The target was a DUF1330 domain-containing protein from Alphaproteobacteria, a family named for a domain of unknown function; the sequence used may be only one domain of the full protein. The binder was an antibody Fv, made of a VH and a VL domain. Both structures and binding effects were computed with a model; nothing here was measured in a laboratory. Residues are numbered sequentially along each chain.

Target sequence: MAAYVIIMREESIQDQEALAEYMRRAMESPFNPKMKILAFYGASETTEGKAPDGVVIMEFPTMEDAKEWYDSPHYREARKFRHKAAPNRDIFVEGFVMPTA

Starting Fv: VH: QVQLQQSGAELVRPGTSVKMSCKAAGYTLTYFAIGWIKQRPGHGLEWIGDIAPANGETNYNEKFKVKATLTADTSSVTAYMQLSSLTSEDSAIYYCTRYNFGLFPYWGQGTLVTVSA VL: DIVMTQSPSSLAMSVGQKVTLSCKSSQSLLQSTNSSFISAWYQQKPGQSPKMLVYFFFFAKSGVPDRFIGSGSGTDFTLTISSVQAEDLADYFCQQGHDESSTFGAGTKLELK

Here is the predicted structure of the unmutated complex.
């Protein structure tokens, strides 16, 4: 069952140096063949509620794969800088399997 | 740090095919996506496509979908591009690049292809 | 495809001058979160491969001198060289990677007088 990782930057960047370090580490990260990036801070419109500053959506084959990536040594270090740069919500969501007729 | 090593220059006849390679160097190398870029004098840079060697998934620029074929050998972490039905318009330098987040942070040295009658 | 319109096509400058290179995409990203557009600037010196300098509007790649300053919002992107050096003689290309498709500007040739 697919899993989705949603990273919502809640407010504007508060620490530009931390953001630069995160982006540097992300640009140099190993390729993860299980990760599919569905949205990467693309244009968005918020119709209700508080608008996030930006959104990333990733898809993995399973929840286990998503957590393995998120807690991988490289990403554990990298995400500290993302967290320092701005308030974020990191959300794991289990995929939906439509019941068959 | 990953270094991308491309195969040597090719002098070929029109109507033939050519296959070039792009090998990542390093023992601690993880799999990565490889992009391919064409450069002709006066025509700038053109993205051909990319491939993820780990699973063979490809993405092509529509302009090159018939011209170019991207493949990879995951055991040797080597990507290949084959150009078919060569014409003088295919004379160019072809770069392989590391593809990451829609961008090309690392480039090979280029493979010069000269199509000559 | 998103068309990248780059200006000027060529520019001749003296060492120490400030240079601003411009790039505009044909497809507007109307969201105001300015840090999210997938873009880069590349430098290509004569006889060499392109080298990425700046990405996501603002971020310099490791080892890029501080004089290279990127900026941008929506469809408009700039690369500023605050004090041009002799080794900056090169062609410069902008690029966007939005929607899993990549397009490059036609390039700007920087010449030194």
């Amino acid at each position: 069952m697919a899993a989705y990782v949603i990273i919502m930057r809640e407010e504007s960047i508060q620490d530009q140096e931390a953001l630069a370090e995160y982006m540097r580490r992300a640009m140099e990260s190993p390729f993860n063949p299980k990760m599919k990036i569905l949205a990467f801070y693309g244009a968005s419109e918020t119709t209700e509620g508080k608008a996030p500053d930006g959104v990333v959506i990733m898809e993995f084959p399973t929840m286990e794969d998503a957590k393995e990536w998120y807690d991988s040594p490289h990403y554990r270090e990298a995400r500290k800088f993302r967290h320092k740069a701005a308030p974020n919500r990191d959300i794991f969501v289990e995929g939906f399997v439509m019941p068959t007729a | 740090q990953v270094q991308l090593q491309q195969s040597g220059a090719e002098l070929v006849r029109p109507g033939t095919s050519v296959k070039m390679s792009c090998k990542a160097a390093g023992y601690t190398l993880t799999y990565f996506a490889i992009g391919w870029i064409k450069q002709r004098p006066g025509h700038g840079l053109e993205w051909i496509g990319d491939i993820a060697p780990a699973n063979g998934e490809t993405n092509y620029n529509e302009k090159f979908k018939v011209k170019a074929t991207l493949t990879a050998d995951t055991s040797s972490v080597t990507a290949y591009m084959q150009l078919s039905s060569l014409t003088s318009e295919d004379s160019a330098i072809y770069y392989c690049t590391r593809y990451n987040f829609g961008l090309f942070p690392y480039w090979g040295q280029g493979t010069l292809v000269t199509v000559s009658a | 495809d998103i068309v990248m319109t780059q200006s000027p096509s060529s520019l001749a400058m003296s060492v120490g001058q400030k240079v601003t290179l411009s790039c505009k995409s044909s497809q507007s990203l109307l969201q105001s979160t300015n840090s999210s557009f997938i873009s880069a600037w590349y430098q290509q010196k004569p006889g060499q491969s392109p080298k990425m300098l700046v990405y996501f509007f603002f971020f310099a790649k490791s080892g890029v001198p501080d004089r290279f300053i990127g900026s941008g919002s929506g469809t408009d992107f700039t690369l500023t060289i605050s004090s041009v050096q002799a080794e900056d003689l090169a062609d410069y290309f902008c690029q966007q990677g939005h929607d899993e498709s990549s397009t490059f500007g036609a390039g700007t040739k920087l010449e030194l007088k």

The site on the target combined a helical face (L19, A20, M23, R24, A26, M27, E28), the loop that follows it (S29, P30, F31, P33), two strand residues (I37, F40) and a second loop (Y41, G42, A43). It was largely apolar, with methionines and phenylalanines at its centre and the charged residues R24 and E28 among them. In the starting model, VH Y31 and A33 in CDR-H1 and A52 in CDR-H2 met target F31, while VH A54 met target P33. In CDR-H3, F101 and P105 packed against the helix, and the side chains of R98 and N100 hydrogen-bonded to the backbone of target S29 and M27. The VL contributed Y55, F56 and F59, which covered target M23 and its neighbours, along with M52 against M27 and an S36 hydrogen bond to the backbone of Y41. This design was the first current lead.

The first mutant carried VH R98Q with VL L30V/A60I, in CDR-H3, CDR-L1 and CDR-L2, and it performed on a par with the current lead in silico. Q98 kept the side-chain hydrogen bond to the backbone of target S29, so the loss of the positive charge removed no modelled contact there. VL residue 30 had no steady contact before or after, and residue 60 stayed at the margin of target R24. VH F101 no longer touched target A26, without a visible cost. The current lead was unchanged.

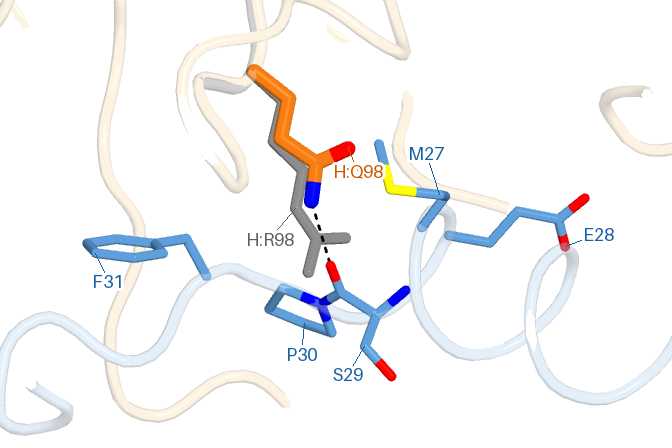
VH R98Q in CDR-H3 near target M27, E28, S29, P30 and F31, with the old side chain in gray, the new one in orange and target residues in blue. These views use one predicted model apiece and draw its polar contacts as dashes; some don't hold up in repeat predictions, and the text doesn't count them.

Next came VH T30D in CDR-H1 with VL T33S/E100L in CDR-L1 and CDR-L3. Predicted binding was essentially unchanged, and none of the three swaps was carried forward. The original residues had no steady contact with the target, and the model did not place their replacements with confidence. Positions this far from the interface would be expected to matter little, although the uncertain placement limits what can be read from the result.

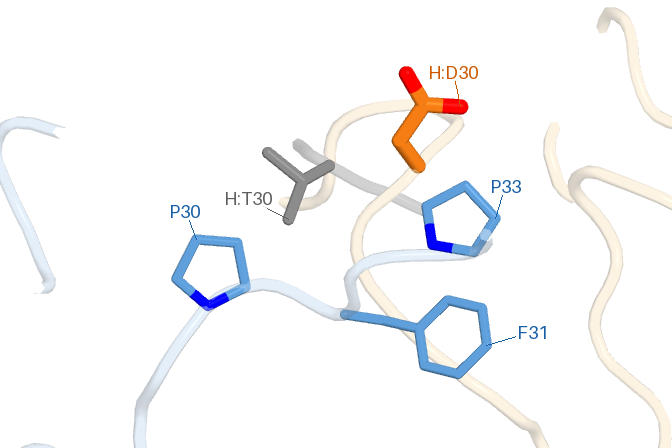
VH T30D in CDR-H1, shown with target P30, F31 and P33.

The mutant VH Y31D/N100S changed one residue in CDR-H1 and one in CDR-H3. It outperformed the current lead by a large margin in silico, and both swaps were kept. D31 retained the backbone-backbone hydrogen bond with target F31 and added packing on target P30. S100 still hydrogen-bonded to the backbone of target M27 and packed on that residue. The binder also settled into a shifted pose in which VH F32 packed on target E28, S29 and P30, while A33 lost target F31, R98 lost its bond to S29 and F101 lost M27. The aromatic surface newly supplied by F32 may account for part of the gain, but the two swaps were not separated.

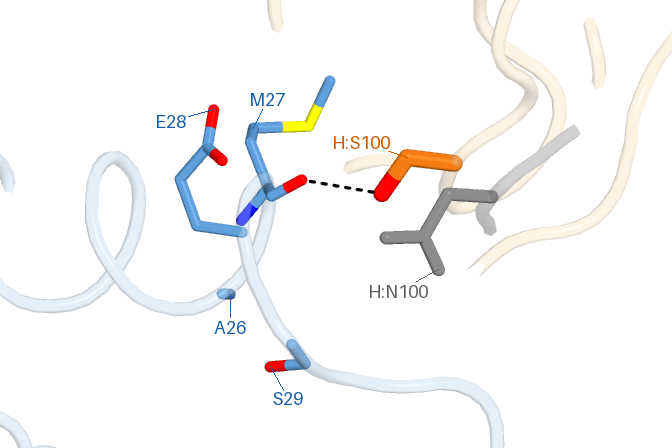
VH N100S in CDR-H3, shown with target A26, M27, E28 and S29.

VL F37L/Y55I was tried on this new lead, with F37 in CDR-L1 and Y55 in the framework beside CDR-L2. The mutant was predicted to bind about as well as its parent and was set aside. Residue 37 made no steady contact in either form. I55 packed on target M23, R24 and M27, where Y55 had packed on the two methionines, so another bulky apolar side chain probably served this greasy patch adequately.

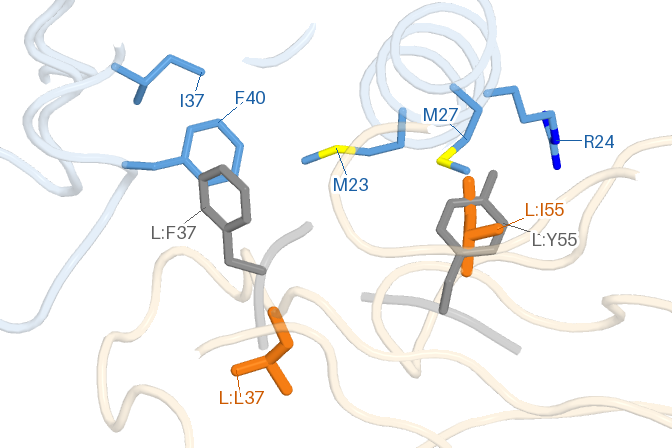
VL Y55I and F37L, shown with target M23, R24, M27, I37 and F40.

The following mutant paired VH N55I in CDR-H2 with VL S36V in CDR-L1. Predicted binding was stronger, and both swaps entered the current lead. VH N55 had only grazed target F31 and P33, whereas I55 packed on both; an apolar side chain plausibly suits that apolar pair better than a polar amide. VL V36 had no steady contact in this model, S36 having made only a marginal one with target F40. VH Y106 also gained packing on target E28. The contacts point towards N55I, but no mutant tested it alone.

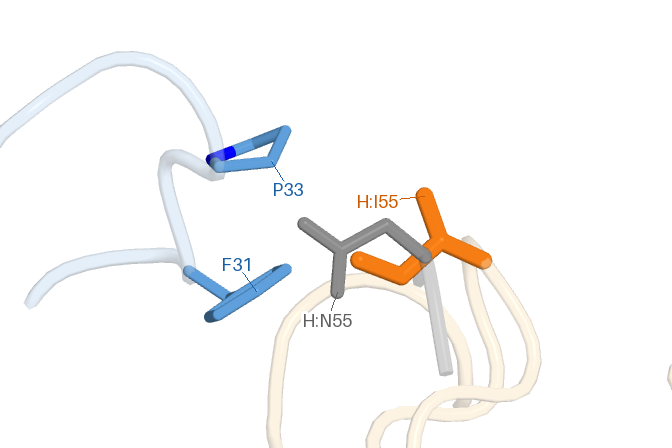
VH N55I in CDR-H2, shown with target F31 and P33.

VH D31Y/Y106D, in CDR-H1 and CDR-H3, was combined with VL S32K in CDR-L1. This mutant underperformed severely in silico, and the lead stayed as it was. Y31 packed on target P33 but gave up both the packing on P30 and the backbone hydrogen bond with F31, and VH F32 lost all three of its target partners. Y106 had packed on and hydrogen-bonded to target E28; D106 did neither, perhaps because two negative charges repel. VL residue 32 stayed peripheral. The damage cannot be divided among the swaps.

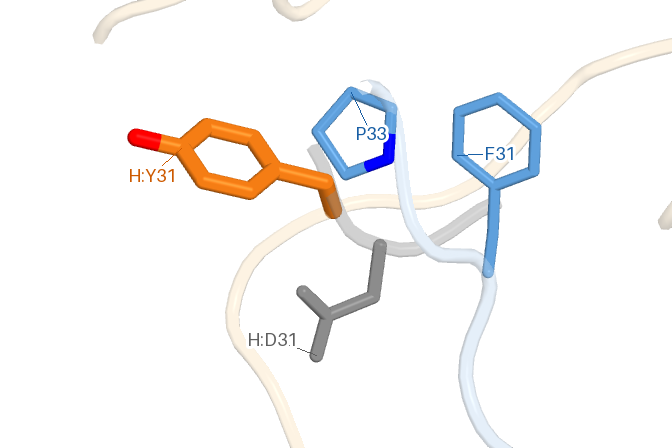
VH D31Y in CDR-H1, shown with target F31 and P33.

In VH F32L/A52L, the swaps fell in CDR-H1 and CDR-H2. Predicted binding was weaker, so neither was adopted. F32 had packed on target E28, S29 and P30, while L32 only brushed F31, consistent with a smaller, non-aromatic side chain covering less of the loop. L52 still packed on target F31, as A52 had. Elsewhere I55 lost F31 and S100 lost its packing on M27, and new hydrogen bonds from R98 to the backbone of E28 and S29 did not make up the difference.

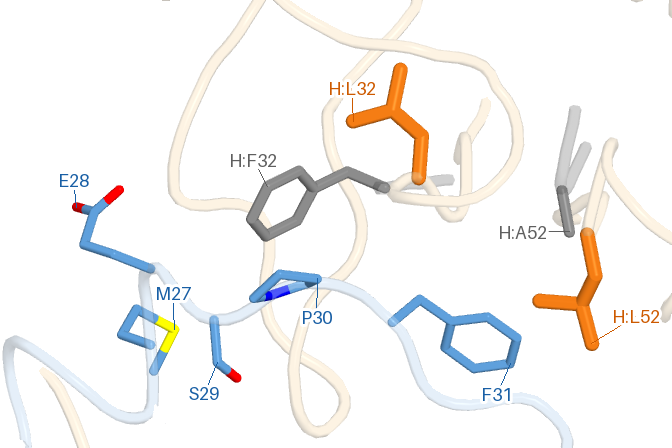
VH F32L and A52L, shown with target M27, E28, S29, P30 and F31.

Another mutant joined VH D31L/F32R in CDR-H1 to VL F59I in CDR-L2. It fell far short of the current lead in silico and was dropped. L31 lost the packing on target P30 and the backbone hydrogen bond with F31. R32 packed on F31 but no longer on E28, S29 or P30; a charged side chain was probably a poor substitute for an aromatic one there. VL I59 kept target A20 and M23 and let go of L19. With three contact residues altered at once, no single cause can be named.

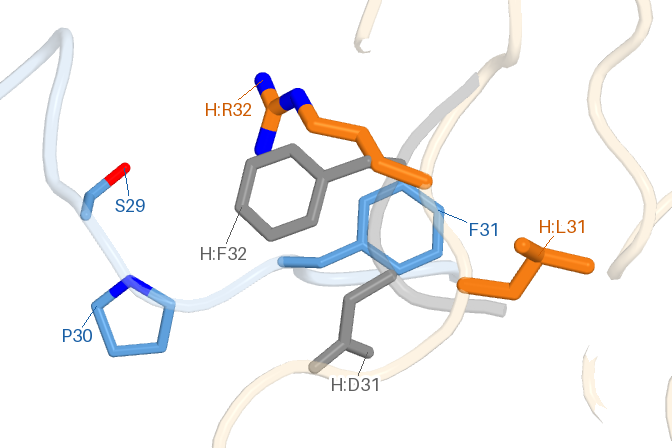
VH F32R and D31L in CDR-H1, shown with target S29, P30 and F31.

VH L103F in CDR-H3 was then tested with VL S35E/F56L in CDR-L1 and CDR-L2. Predicted binding was much weaker, and the lead was retained. F103 packed on target M27 just as L103 had, so the listed contacts do not incriminate it. VL L56 packed on target F40 but abandoned M23 and M27, possibly because the smaller side chain could not cover both methionines. E35 stayed marginal, and VL Y55 lost its hydrogen bond to the backbone of target R24.

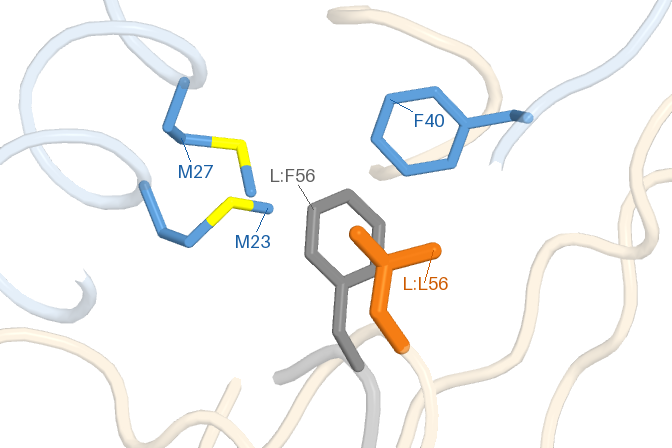
VL F56L in CDR-L2, shown with target M23, M27 and F40.

The mutant VH F101R/P105S with VL N34T placed two swaps in CDR-H3 and one in CDR-L1. It underperformed by a wide margin in silico, leaving the lead in place. F101 had packed on target A26 and M27; R101 instead hydrogen-bonded to the backbone of A26 and to S29. Putting a charge into an apolar pocket was probably costly, whatever hydrogen bonds it gained. S105 merely grazed M27, on which P105 had packed, and VL residue 34 had no steady contact in either form.

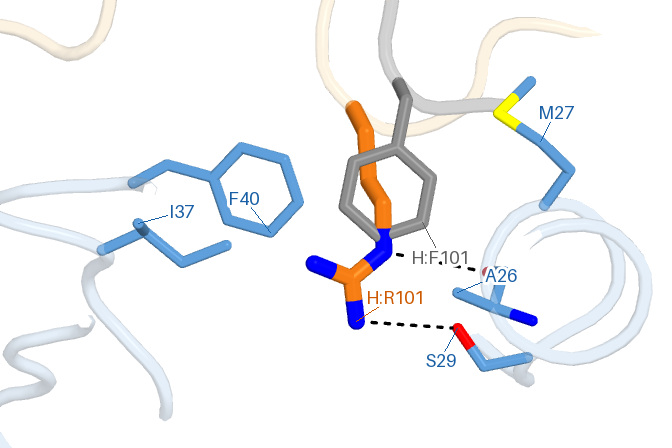
VH F101R in CDR-H3, shown with target A26, M27, S29, I37 and F40.

VH A33P/I34T/A52V altered two neighbours in CDR-H1 and one residue in CDR-H2. This mutant outperformed the current lead in silico, and all three swaps were carried forward. VH P33 packed on target F31, which A33 had not reached in the shifted pose, and V52 kept the packing that A52 had made on the same phenylalanine. Extra apolar surface against F31 is a reasonable explanation, even though I55 lost its own contact with that residue. T34 made no steady contact, and the share owed to each swap is unknown.

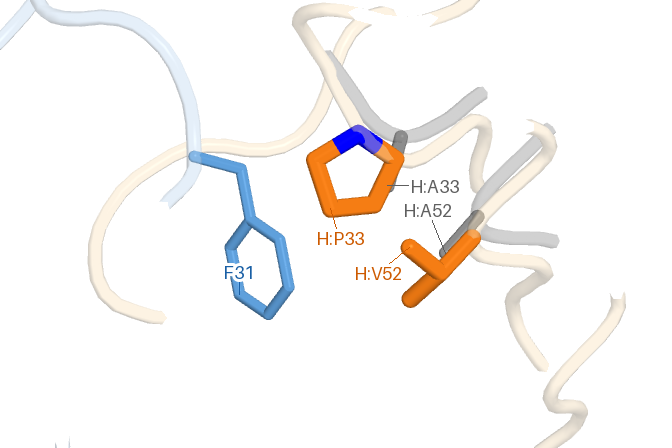
VH A52V and A33P, shown with target F31.

VL L30S/Q31D changed two adjacent CDR-L1 residues. Predicted binding held level with the current lead, which was kept. Neither position had a steady target contact before or after, so replacing an apolar residue with a polar one, and a neutral residue with a charged one, had little to act on.

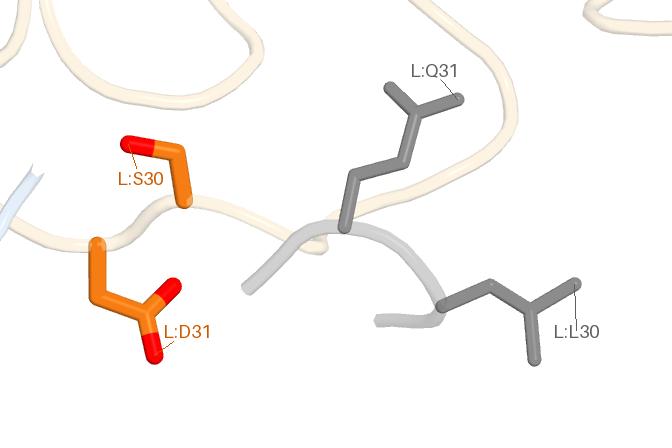
VL Q31D and L30S in CDR-L1, with no target residue close enough to be drawn.

VH Y106H in CDR-H3 was paired with VL T33I in CDR-L1. The mutant underperformed the current lead in silico and was not adopted. H106 preserved both the hydrogen bond to target E28 and the packing on it, and VL residue 33 had no steady contact in either form. The contacts therefore do not explain the loss.

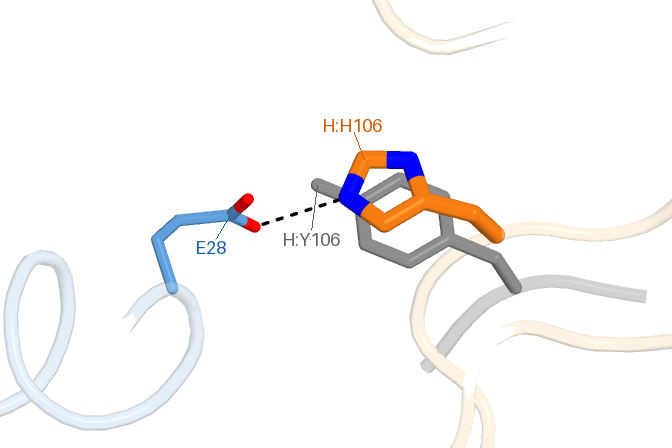
VH Y106H in CDR-H3, shown with target E28.

VL S32D/F58S swapped one residue in CDR-L1 and one in CDR-L2. In silico it matched the current lead and brought no reason to replace it. S32 had only a marginal contact with target A43, which D32 gave up, and residue 58 touched nothing steadily in either form. Both seem to lie outside the part of the VL that matters most.

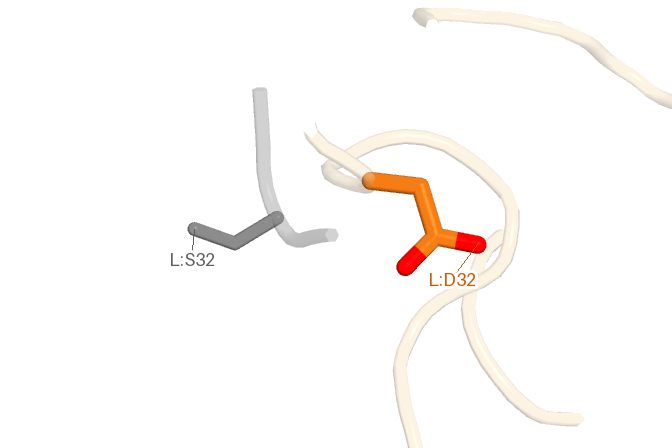
VL S32D in CDR-L1, with no target residue close enough to be drawn.

VL T33K/V36Y returned to CDR-L1. Predicted binding was again level with the current lead, and the swaps were not kept. V36 had come to pack on target F40 and Y41, and Y36 lost both contacts, yet no penalty appeared; that packing was apparently dispensable. K33, like T33, had no steady partner.

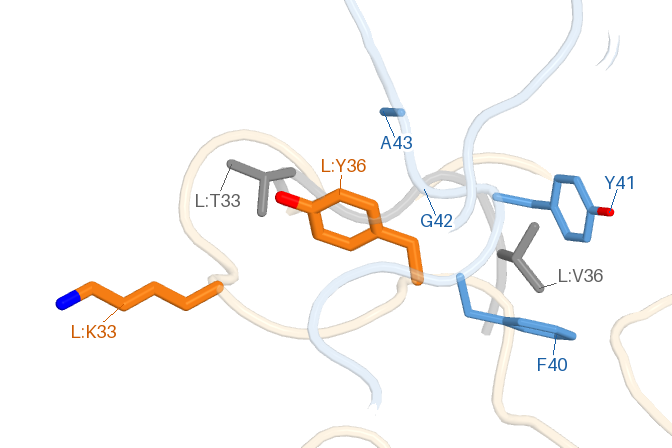
VL V36Y and T33K in CDR-L1, shown with target F40, Y41, G42 and A43.

VH L103F was tested again, now with VL Y55Q in the framework. The mutant was predicted to bind far more weakly than the current lead, which stood. F103 once more packed on target M27. Q55 kept M27 but lost M23, and a polar amide is likely to suit that apolar patch less well than tyrosine. VH F101 exchanged A26 for F40. Since the two swaps came together, L103F remains suspect rather than proven harmful.

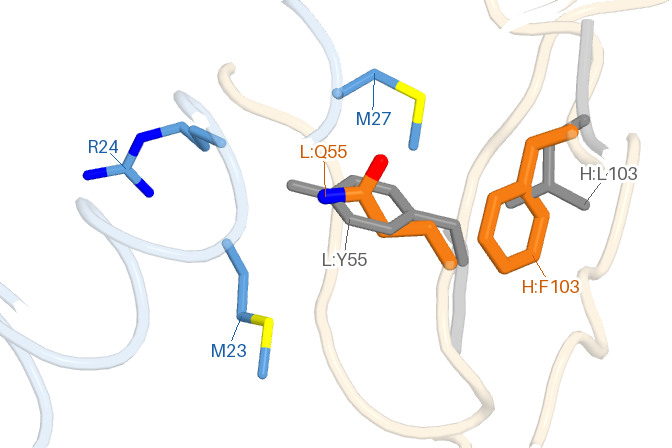
VL Y55Q and VH L103F, shown with target M23, R24 and M27.

A further mutant combined VH F32S in CDR-H1 with VL S35R/Y55P in CDR-L1 and the framework. It underperformed heavily in silico, and the lead was unchanged. S32 barely met target F31 in place of the packing on E28, S29 and P30. R35 lost the packing on G42 and the hydrogen bond to the backbone of A43, and P55 was left at the edge of M27. The whole pose moved, and VH D31 and R98 lost their contacts with P30, F31 and E28. Small side chains at VH 32 and VL 55 probably left too little apolar cover, though the shares cannot be told apart.

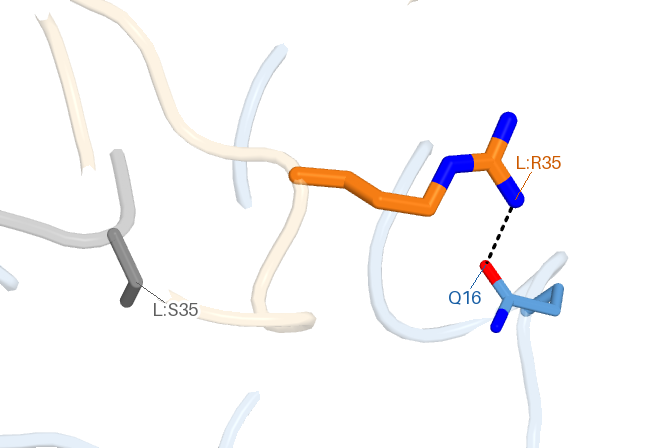
VL S35R in CDR-L1, shown with target Q16.

VH P33L/R98Y changed CDR-H1 and CDR-H3. Predicted binding was far weaker, and the current lead was kept. L33 still packed on target F31, as P33 had. R98 had formed a salt bridge with target E28, and Y98 made no steady contact; losing that charge pairing is the clearest candidate for the drop. VH F32 also lost E28, and the contribution of P33L was not isolated.

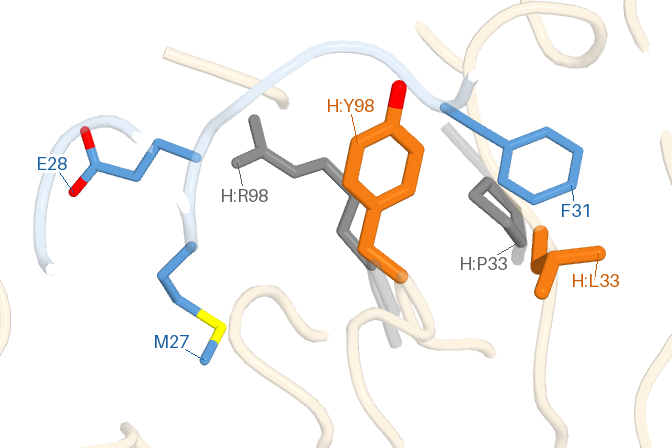
VH R98Y and P33L, shown with target M27, E28 and F31.

The best design overall was therefore the lead established by VH A33P/I34T/A52V, which also carried VH Y31D/N55I/N100S and VL S36V. It far outperformed the starting Fv in silico, with moderate confidence in its modelled interface.

Best design: VH: QVQLQQSGAELVRPGTSVKMSCKAAGYTLTDFPTGWIKQRPGHGLEWIGDIVPAIGETNYNEKFKVKATLTADTSSVTAYMQLSSLTSEDSAIYYCTRYSFGLFPYWGQGTLVTVSA VL: DIVMTQSPSSLAMSVGQKVTLSCKSSQSLLQSTNSVFISAWYQQKPGQSPKMLVYFFFFAKSGVPDRFIGSGSGTDFTLTISSVQAEDLADYFCQQGHDESSTFGAGTKLELK

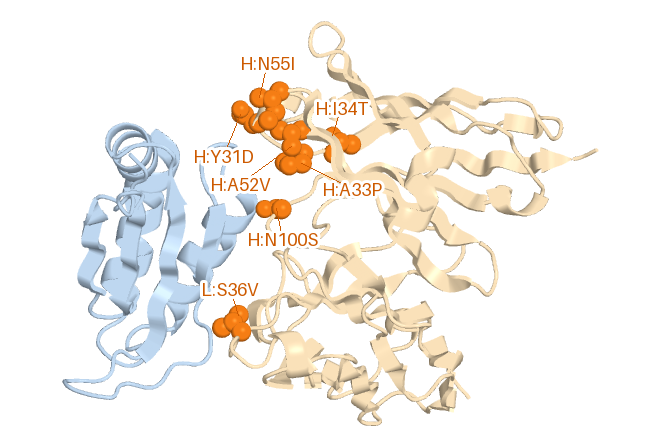
The whole final complex, with the target in pale blue, the binder in pale orange and the side chains that differ from the start as orange spheres.

Taken together, the predictions favored a binder that covers the apolar helix and the loop after it with well-chosen bulk, and that answers E28 with a positive charge. In CDR-H1, an aromatic residue at VH 32 looked valuable: leucine, arginine and serine all appeared in weaker mutants, though always beside other swaps. Aspartate at VH 31 was favored on similar, equally combined evidence. Around target F31, compact apolar residues, proline at VH 33 and valine at VH 52, were part of a gain, whereas leucine at either position came with a loss. Isoleucine at VH 55 also accompanied an improvement.

In CDR-H3, the predictions favored keeping F101 apolar and aromatic, L103 as leucine and Y106 as tyrosine. Arginine at VH 98 seemed to matter once it paired with target E28; glutamine had been tolerated there earlier, in a different pose. On the VL, bulky apolar side chains at 55, 56 and 59 suited target M23 and its neighbours. Isoleucine was accepted at 55, while glutamine and proline there came with large losses. The small serine at VL 35 was best left alone, since both charged replacements appeared in much weaker mutants. Swaps at VL 30, 31, 33 and 58 offered little, and VL 36 tolerated tyrosine. What the predictions advised against was charge in the apolar pocket, negative charge facing E28, and loss of bulk over the methionines.